Nanobody mutations against Enterococcus faecalis glucosamine-6-phosphate deaminase

Target, glucosamine-6-phosphate deaminase: MQIIRVANAEEGGKKAFELIKEGMNNGAKVLGLATGSTPETLYKEMTASDVDFTEMTSVNLDEYVGLGGEDEQSYRYFMNKHLFDKKPFKETFVPNGKAEDLDAASAEYEKIIDAHPVDIQILGIGQNGHIGFNEPGTPLDSLTHVVELTESTINANKRYFDKVEDVPTRAVSMGIGSIMKGKKMILMAYGEAKAEAIKGMIDGPVTTDMPASALQNHQDVVVIIDDAAASKL

Starting nanobody: EVQLVESGGGLVQPGGSLRLSCAASGFTFSSYIMSWVRQAPGKGLEWIGRIETSDITFYNPSLKSLVTISRDNSKNTLYLQMNSLRAEDTATYYCARNSDSGPLAFDIWGQGTTVTVSS

Folding the sequences together gives this model.
Amino acid sequence: MQIIRVANAEEGGKKAFELIKEGMNNGAKVLGLATGSTPETLYKEMTASDVDFTEMTSVNLDEYVGLGGEDEQSYRYFMNKHLFDKKPFKETFVPNGKAEDLDAASAEYEKIIDAHPVDIQILGIGQNGHIGFNEPGTPLDSLTHVVELTESTINANKRYFDKVEDVPTRAVSMGIGSIMKGKKMILMAYGEAKAEAIKGMIDGPVTTDMPASALQNHQDVVVIIDDAAASKL
Amino acid sequence: EVQLVESGGGLVQPGGSLRLSCAASGFTFSSYIMSWVRQAPGKGLEWIGRIETSDITFYNPSLKSLVTISRDNSKNTLYLQMNSLRAEDTATYYCARNSDSGPLAFDIWGQGTTVTVSS
Repeated sequence: MQIIRVANAEEGGKKAFELIKEGMNNGAKVLGLATGSTPETLYKEMTASDVDFTEMTSVNLDEYVGLGGEDEQSYRYFMNKHLFDKKPFKETFVPNGKAEDLDAASAEYEKIIDAHPVDIQILGIGQNGHIGFNEPGTPLDSLTHVVELTESTINANKRYFDKVEDVPTRAVSMGIGSIMKGKKMILMAYGEAKAEAIKGMIDGPVTTDMPASALQNHQDVVVIIDDAAASKL
Repeated sequence: EVQLVESGGGLVQPGGSLRLSCAASGFTFSSYIMSWVRQAPGKGLEWIGRIETSDITFYNPSLKSLVTISRDNSKNTLYLQMNSLRAEDTATYYCARNSDSGPLAFDIWGQGTTVTVSS
């Protein structure tokens, strides 16, 4: 793993975008993209630039079951608002959370991944070491699948959303094995809340209890972290 | 200690407006996605919307025309502006910090502030 220390999330976004531009100059055509607060500064750099993405394909990690692009809680909506509406791609793939047969949709998404081999995969990391929705306990060779959300996530939200009709309890996520098919990984993390997960990913054993630790077995991983996220290394 | 403290609730007439505040402490406020959630009497929780670290906002479609979420990172404060209030908007309003587990996952909650919309 190559570790790049940055002063803050803004510098991290700039650094990740430099690496994407280098990859594009070397023929990269497929970006694996993530949602959440971590990649927002990357998407800000991409949208502020004059770089043309109309020949690029994107492949996103996950989507909630029951949500689609019209739902502002969805990851499709997130990607449209943060990136795709301002920087058109040739094609943009996000798992189909509204598919009638979710297992078939998961298998179809893996075929999309195989047909569009990811050149550069952007990743965040959860405080518990998850990547995508691959929570602790997920097999390290798993492919795209339906994920039951963790008990801690479900319990916190279930208690507060007892009477809401459509509280997501599942997601469609690329598996750890699906993610590992990418040629280059750029993992980004900021803040002290990520420090234990970063330590476990880099210095800990490769284990299902730390899903991001699978990245130790990958040939090309760049880790972009601030001092707070690196504080336990 | 991580804390979220809501304020600005009270009695308001139908058609009126109200601005709620949420003071955050004990964490790097600017690094977190923040949400507003409400609970009407006898009902479950309803997600109102969120504001991301980029200040981009996302809303429950049923409420989008009535609300605006903003943040002031220099004051560690989250805001909810509500307009054209109706009796069904009577609820306890909570601010919440989003976790990494998704836009409907919250790891820190405030105590709530009560808004009553009554003629």

The site on the target includes helix residues E40, K44, H82, Y160 and K194, strand residue Y64, and loop residues such as S37, Q73, H130 and F161. Numbering runs sequentially along each chain and follows no antibody scheme. All structures and binding effects here are computed rather than measured, so they may be mistaken.

1. The starting nanobody cannot be placed reliably on the target, so the contacts of S54 in its CDR2 loop are unknown. Is S54→V bad news for binding? No, predicted binding rises greatly. V54 rests against target E40 and K44, probably because its small nonpolar side chain suits the carbon stems of these charged residues. This becomes the running best.

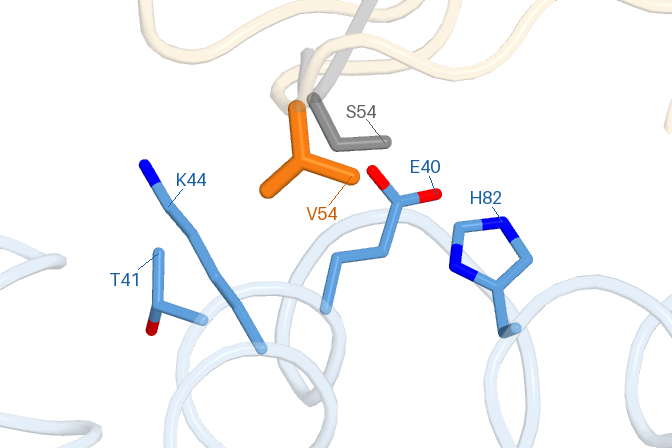
S54→V with target E40, T41, K44 and H82, showing the old side chain in gray, the new in orange and target residues in blue. Here and below, any dashes link polar atoms that lie close in one sampled model; only those that persist from model to model count as bonds in the text.

2. Binder E52 lies against target E40 and hydrogen-bonds to H82, V54 touches target E40 and K44, and P103 in CDR3 meets target Y64 and Q73. Is combining E52→A, V54→S and P103→L beneficial, detrimental or neutral? Detrimental, by prediction. A52 only grazes its neighbors, S54 trades packing for a backbone hydrogen bond to E40, and L103 reaches target Y75 and F78. Losing the valine plausibly contributes, though no mutation is isolated.

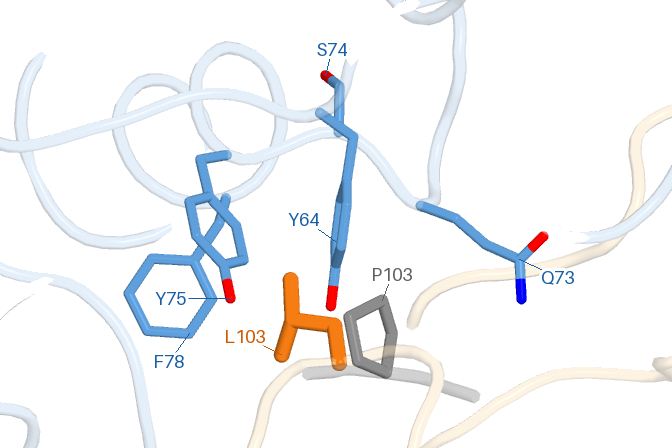
P103→L with target Y64, Q73, Y75 and F78.

3. Binder Y32 in CDR1 brushes target A193, V54 sits against E40 and K44, and the backbone of Y59 in CDR2 bonds to target E72. Should the set Y32→F, V54→H and Y59→K be avoided? Yes, predicted binding drops sharply. No reliable placement remains, so contacts cannot explain why. Histidine may fit poorly in valine's place, but the other mutations could also be responsible.

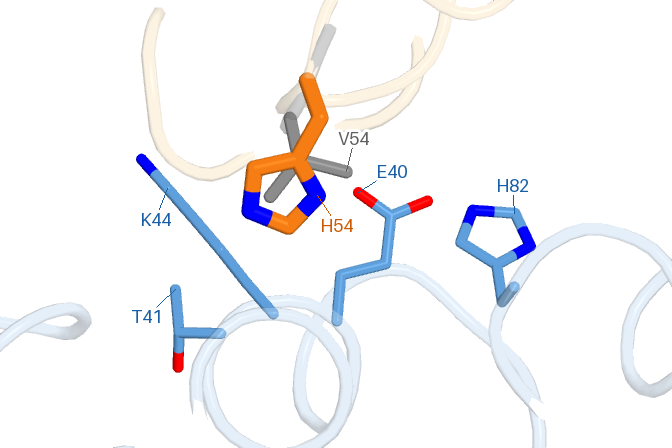
V54→H with target E40, T41, K44 and H82.

4. Binder I33 in CDR1 leans on target S37. Would I33→T leave binding unaffected? Yes, the prediction is essentially unchanged. T33 only skims target S37 and E40, suggesting that the isoleucine contact matters little. The running best keeps I33.

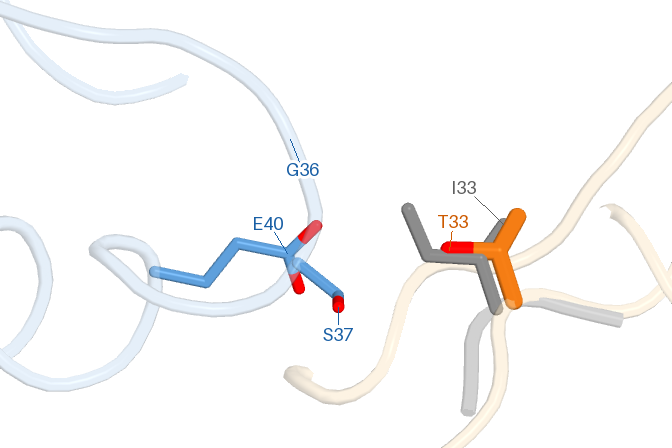
I33→T with target G36, S37 and E40.

5. Binder F106 in CDR3 contacts target F161. Does F106→L spell trouble? Yes, modelled binding suffers. L106 meets target Y160 instead and the nanobody shifts, parting framework V37 from F161 and breaking framework L45's backbone bond to Y160. The aromatic ring may help seat this region.

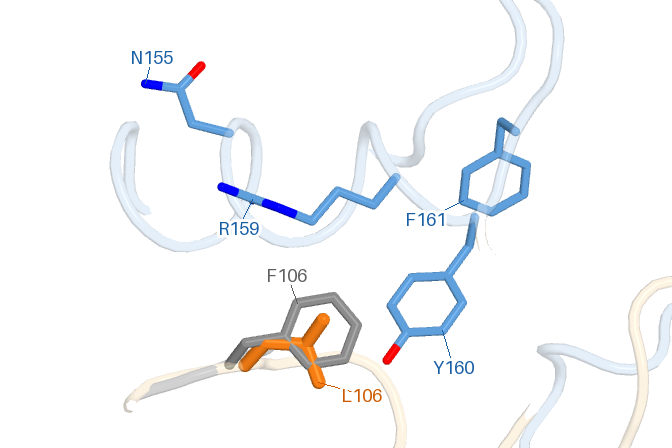
F106→L with target R159, Y160 and F161.

6. Binder E52 in CDR2 hydrogen-bonds to target H82 and lies against target E40. Is E52→S beneficial, detrimental or neutral? It is predicted to be slightly beneficial. S52 hardly reaches either residue, while binder W47, R50 and P61 gain contacts with target E72. Removing a negative charge beside E40 probably just outweighs the lost bond. S52 joins the running best.

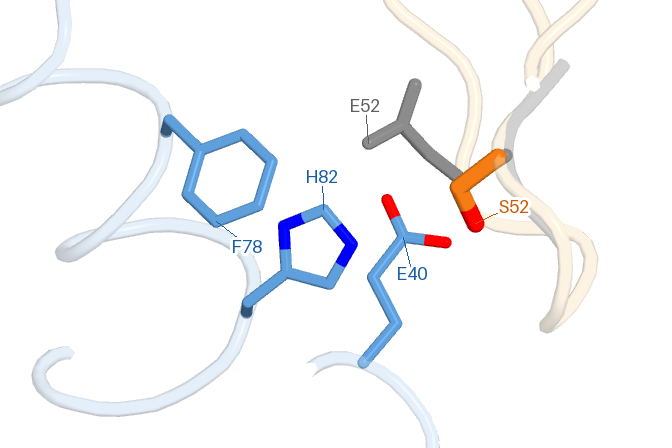
E52→S with target E40, F78 and H82.

7. Binder I56 in CDR2 touches target K81 and H82, Y59 now grazes E72, and L104 in CDR3 meets target Q73 and D166. Is the combination I56→S, Y59→H and L104→Y one to avoid? Yes, predicted binding drops. S56 keeps both neighbors, the H59 backbone bonds to E72, and Y104 spreads over a wider patch including target Y64 and L67. Binder W47 and P61 lose E72, but the contacts give no clear cause.

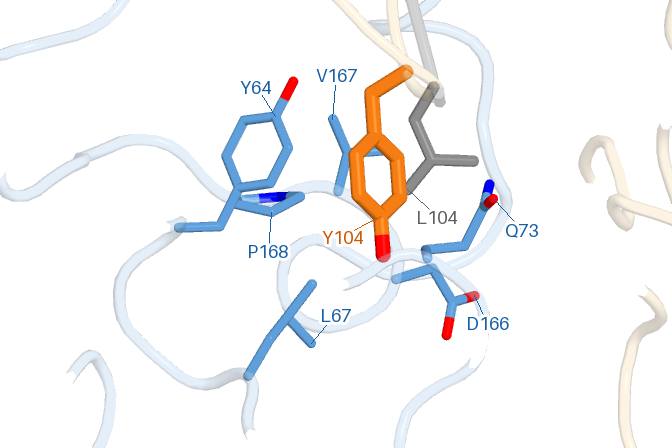
L104→Y with target Y64, L67, Q73, D166, V167 and P168.

8. Binder I33 contacts target S37 and E40, D100 in CDR3 forms a salt bridge with target K194, and P103 rests on target Y64, Q73 and Y75. Would I33→T, D100→P and P103→F together leave binding unchanged? No, it is expected to fall. T33 loosens and P100 loses the bridge, while F103 meets target G36, Y75 and F78. The missing charge pair is one plausible cause.

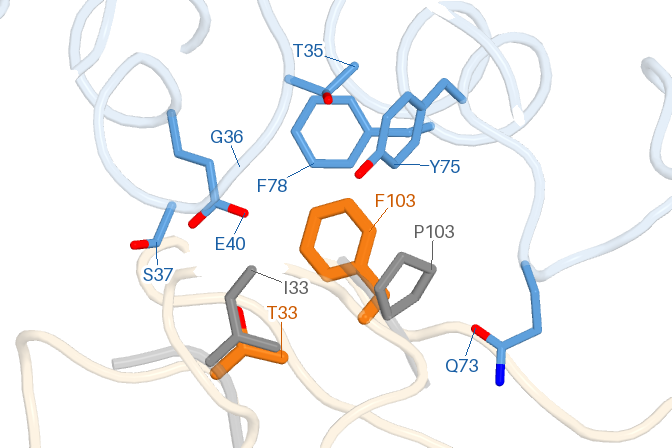
P103→F and I33→T with target G36, S37, E40, Y75 and F78.

9. In the running best, D100 still pairs with target K194. Is D100→P alone bad news? Yes, predicted binding weakens. The salt bridge disappears, as does binder S101's backbone bond to target Y64. Proline both removes the charge and restricts the backbone, and either could matter.

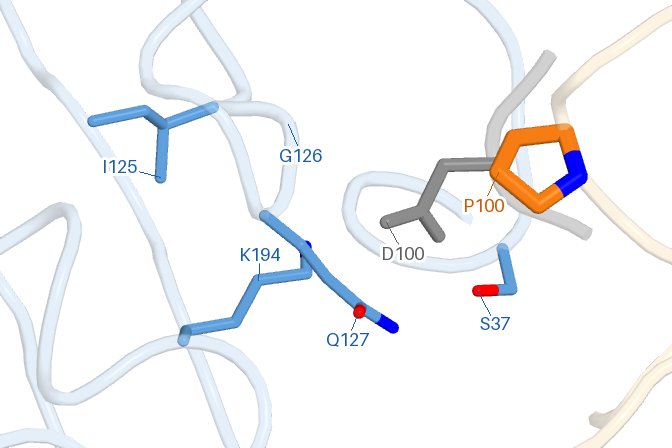
D100→P with target S37, Q127 and K194.

10. Binder I33 touches target S37 and E40, T53 in CDR2 bonds to E40 through backbone and side chain, and P103 meets target Y64, Q73 and Y75. Are I33→T, T53→V and P103→D jointly beneficial, detrimental or neutral? Strongly detrimental, in the prediction. T33 loosens, V53 keeps the backbone bond, and D103 bonds to target T153. The nanobody moves and loses framework bonds to target Y160 and D162, which may contribute to the drop.

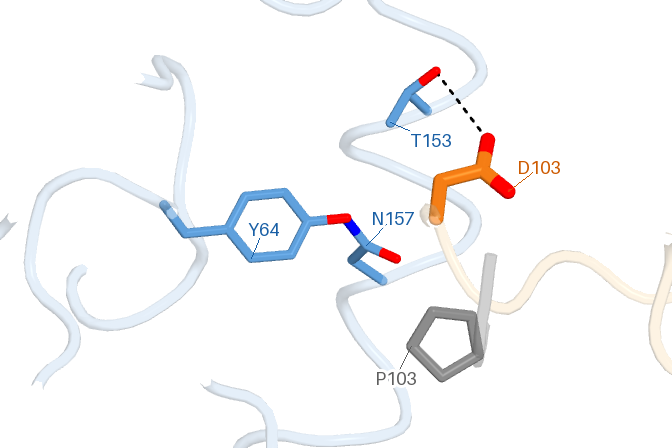
P103→D with target Y64, T153 and N157, the old binder overlaid on the new pose.

11. Binder I33 meets target S37 and E40, V54 contacts target E40, T41 and K44, and the backbone of T57 in CDR2 bonds to target K81. Should I33→T, V54→K and T57→D be avoided as a set? Yes, computed binding falls steeply. There is no dependable structure to inspect. Lysine might be too long for this spot or be repelled by K44, but its share is unknown.

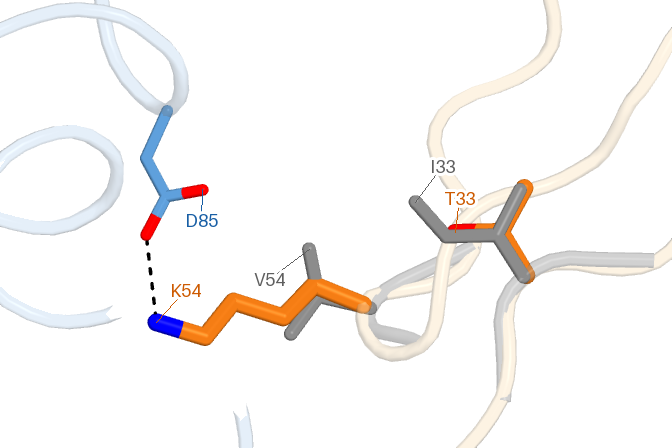
V54→K and I33→T with target D85, the old binder overlaid on the new pose.

12. Binder P103 lies against target Y64, Q73 and Y75. Is it true that P103→E makes no difference? No, predicted binding slips slightly. E103 retains Q73 and Y75 but leaves Y64, and binder R50 loses its bond to Q73. Compact proline may suit this partly aromatic patch a little better.

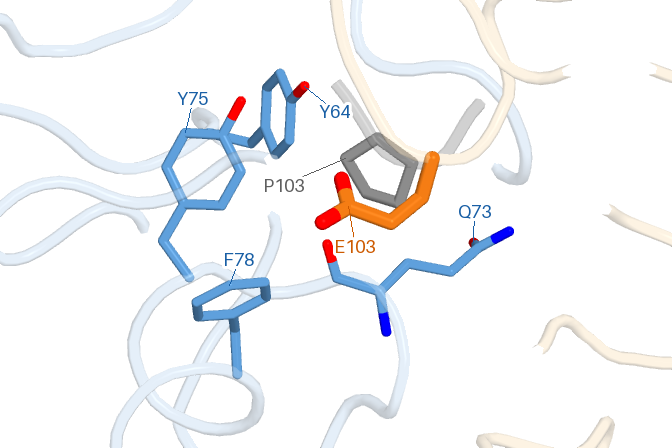
P103→E with target Y64, Q73, Y75 and F78.

13. In CDR3, the S101 backbone bonds to target Y64, P103 touches target Y64, Q73 and Y75, and F106 now only brushes target T153, N157 and F161. Are S101→D, P103→D and F106→L together bad news? No, the predicted effect is about neutral, and the running best stands. D101 bonds to target Q127 and H130, D103 makes little contact, and L106 meets target R159 as the nanobody shifts. Gains at D101 may offset losses elsewhere.

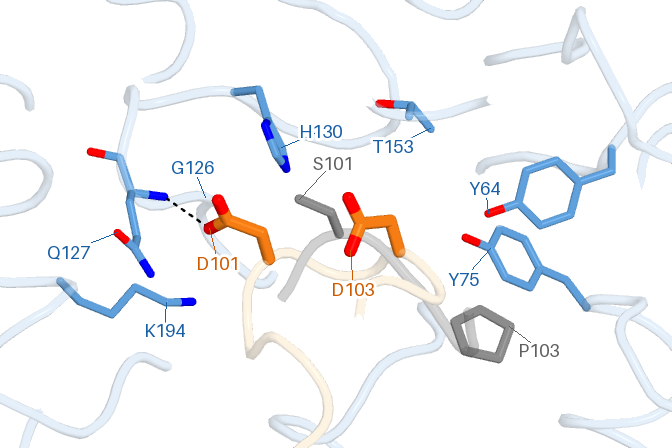
S101→D and P103→D with target Y64, Y75, Q127 and H130, the old binder overlaid on the new pose.

14. Binder T53 bonds to target E40, the S101 backbone bonds to target Y64, and neighboring G102 grazes target Y64 and Y75. Is combining T53→V, S101→D and G102→Y beneficial, detrimental or neutral? Beneficial, by prediction. V53 lies against E40 and keeps its backbone bond. D101 bonds to the backbone of target Q127 and forms a salt bridge with K194. Y102 hydrogen-bonds to target H130 and E135 and rests on F133. The added charge pair and the tyrosine's ring and hydroxyl are plausible contributors, though none is tested alone. All three mutations enter the running best.

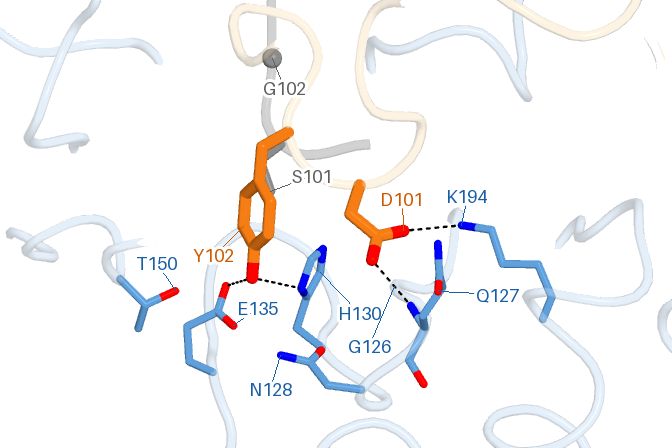
S101→D and G102→Y with target Q127, H130, E135 and K194.

15. Binder P103 now only skims target G36, Y64 and Y75. Should P103→Q be avoided? Yes, modelled binding drops. Q103 bonds to the backbone of target Q73 and touches Y75, but the nanobody shifts and its V37 and L45 leave target F161 for R159. Proline may matter more for loop shape than for direct contact.

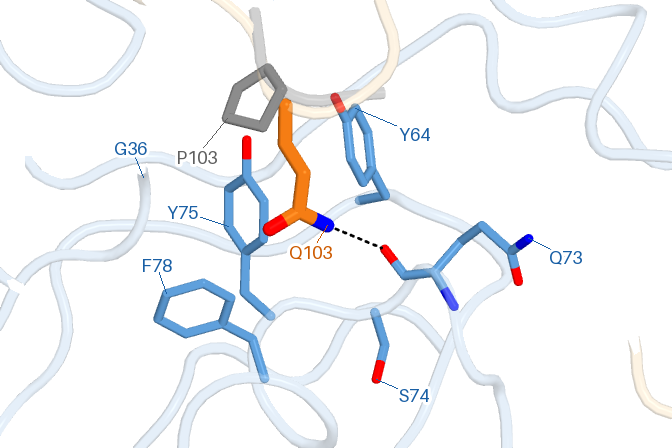
P103→Q with target G36, Y64, Q73 and Y75.

16. Binder V53 rests against target E40 and bonds to it through the backbone. Would V53→R leave binding unaffected? No, it is predicted to fall. R53 keeps those contacts and adds target S37, yet forms no salt bridge with E40. Binder S52 loses a bond to E40, and V37 and L45 lose F161, so the long side chain may disturb the wider fit. V53 stays.

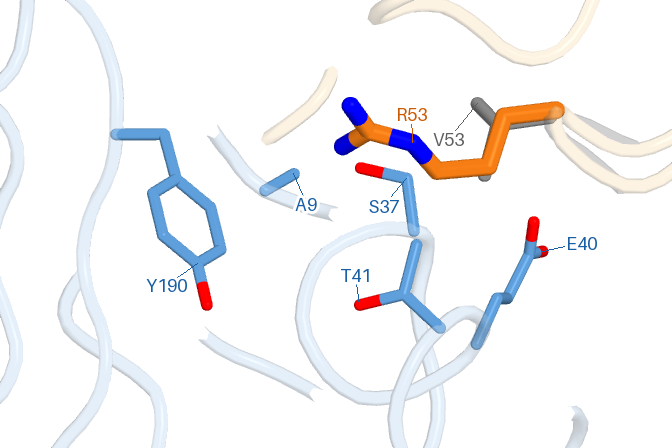
V53→R with target S37, E40 and T41.

The best design overall comes from trial 14 and carries E52→S, T53→V, S54→V, S101→D and G102→Y. It is predicted to bind far better than the start, with a confidently modelled interface.

Final sequence: EVQLVESGGGLVQPGGSLRLSCAASGFTFSSYIMSWVRQAPGKGLEWIGRISVVDITFYNPSLKSLVTISRDNSKNTLYLQMNSLRAEDTATYYCARNSDDYPLAFDIWGQGTTVTVSS

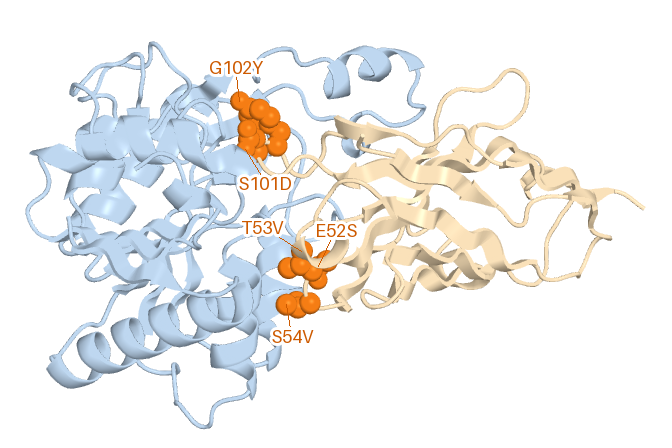
The final complex, with the target in pale blue, the binder in pale orange and side chains that differ from the start as orange spheres.

In CDR2, the predictions favor small, uncharged side chains near target E40. Valine at 54 has the strongest support, and serine at 52 is slightly preferred to glutamate. In CDR3 they favor aspartate at 100 facing target K194, proline at 103, and phenylalanine at 106 beside target F161. Aspartate at 101 and tyrosine at 102, reaching toward target K194 and H130, are favored as a group with valine at 53.

Binder I56 and F58 also cover target K81 and H82, while framework V37 and L45 hold the target's Y160 to D162 stretch, though no single mutation tests these residues. The predictions argue against arginine at 53, proline at 100, glutamine or, mildly, glutamate at 103, and leucine alone at 106. Histidine and lysine at 54 are suspect too, although each appears only alongside other mutations.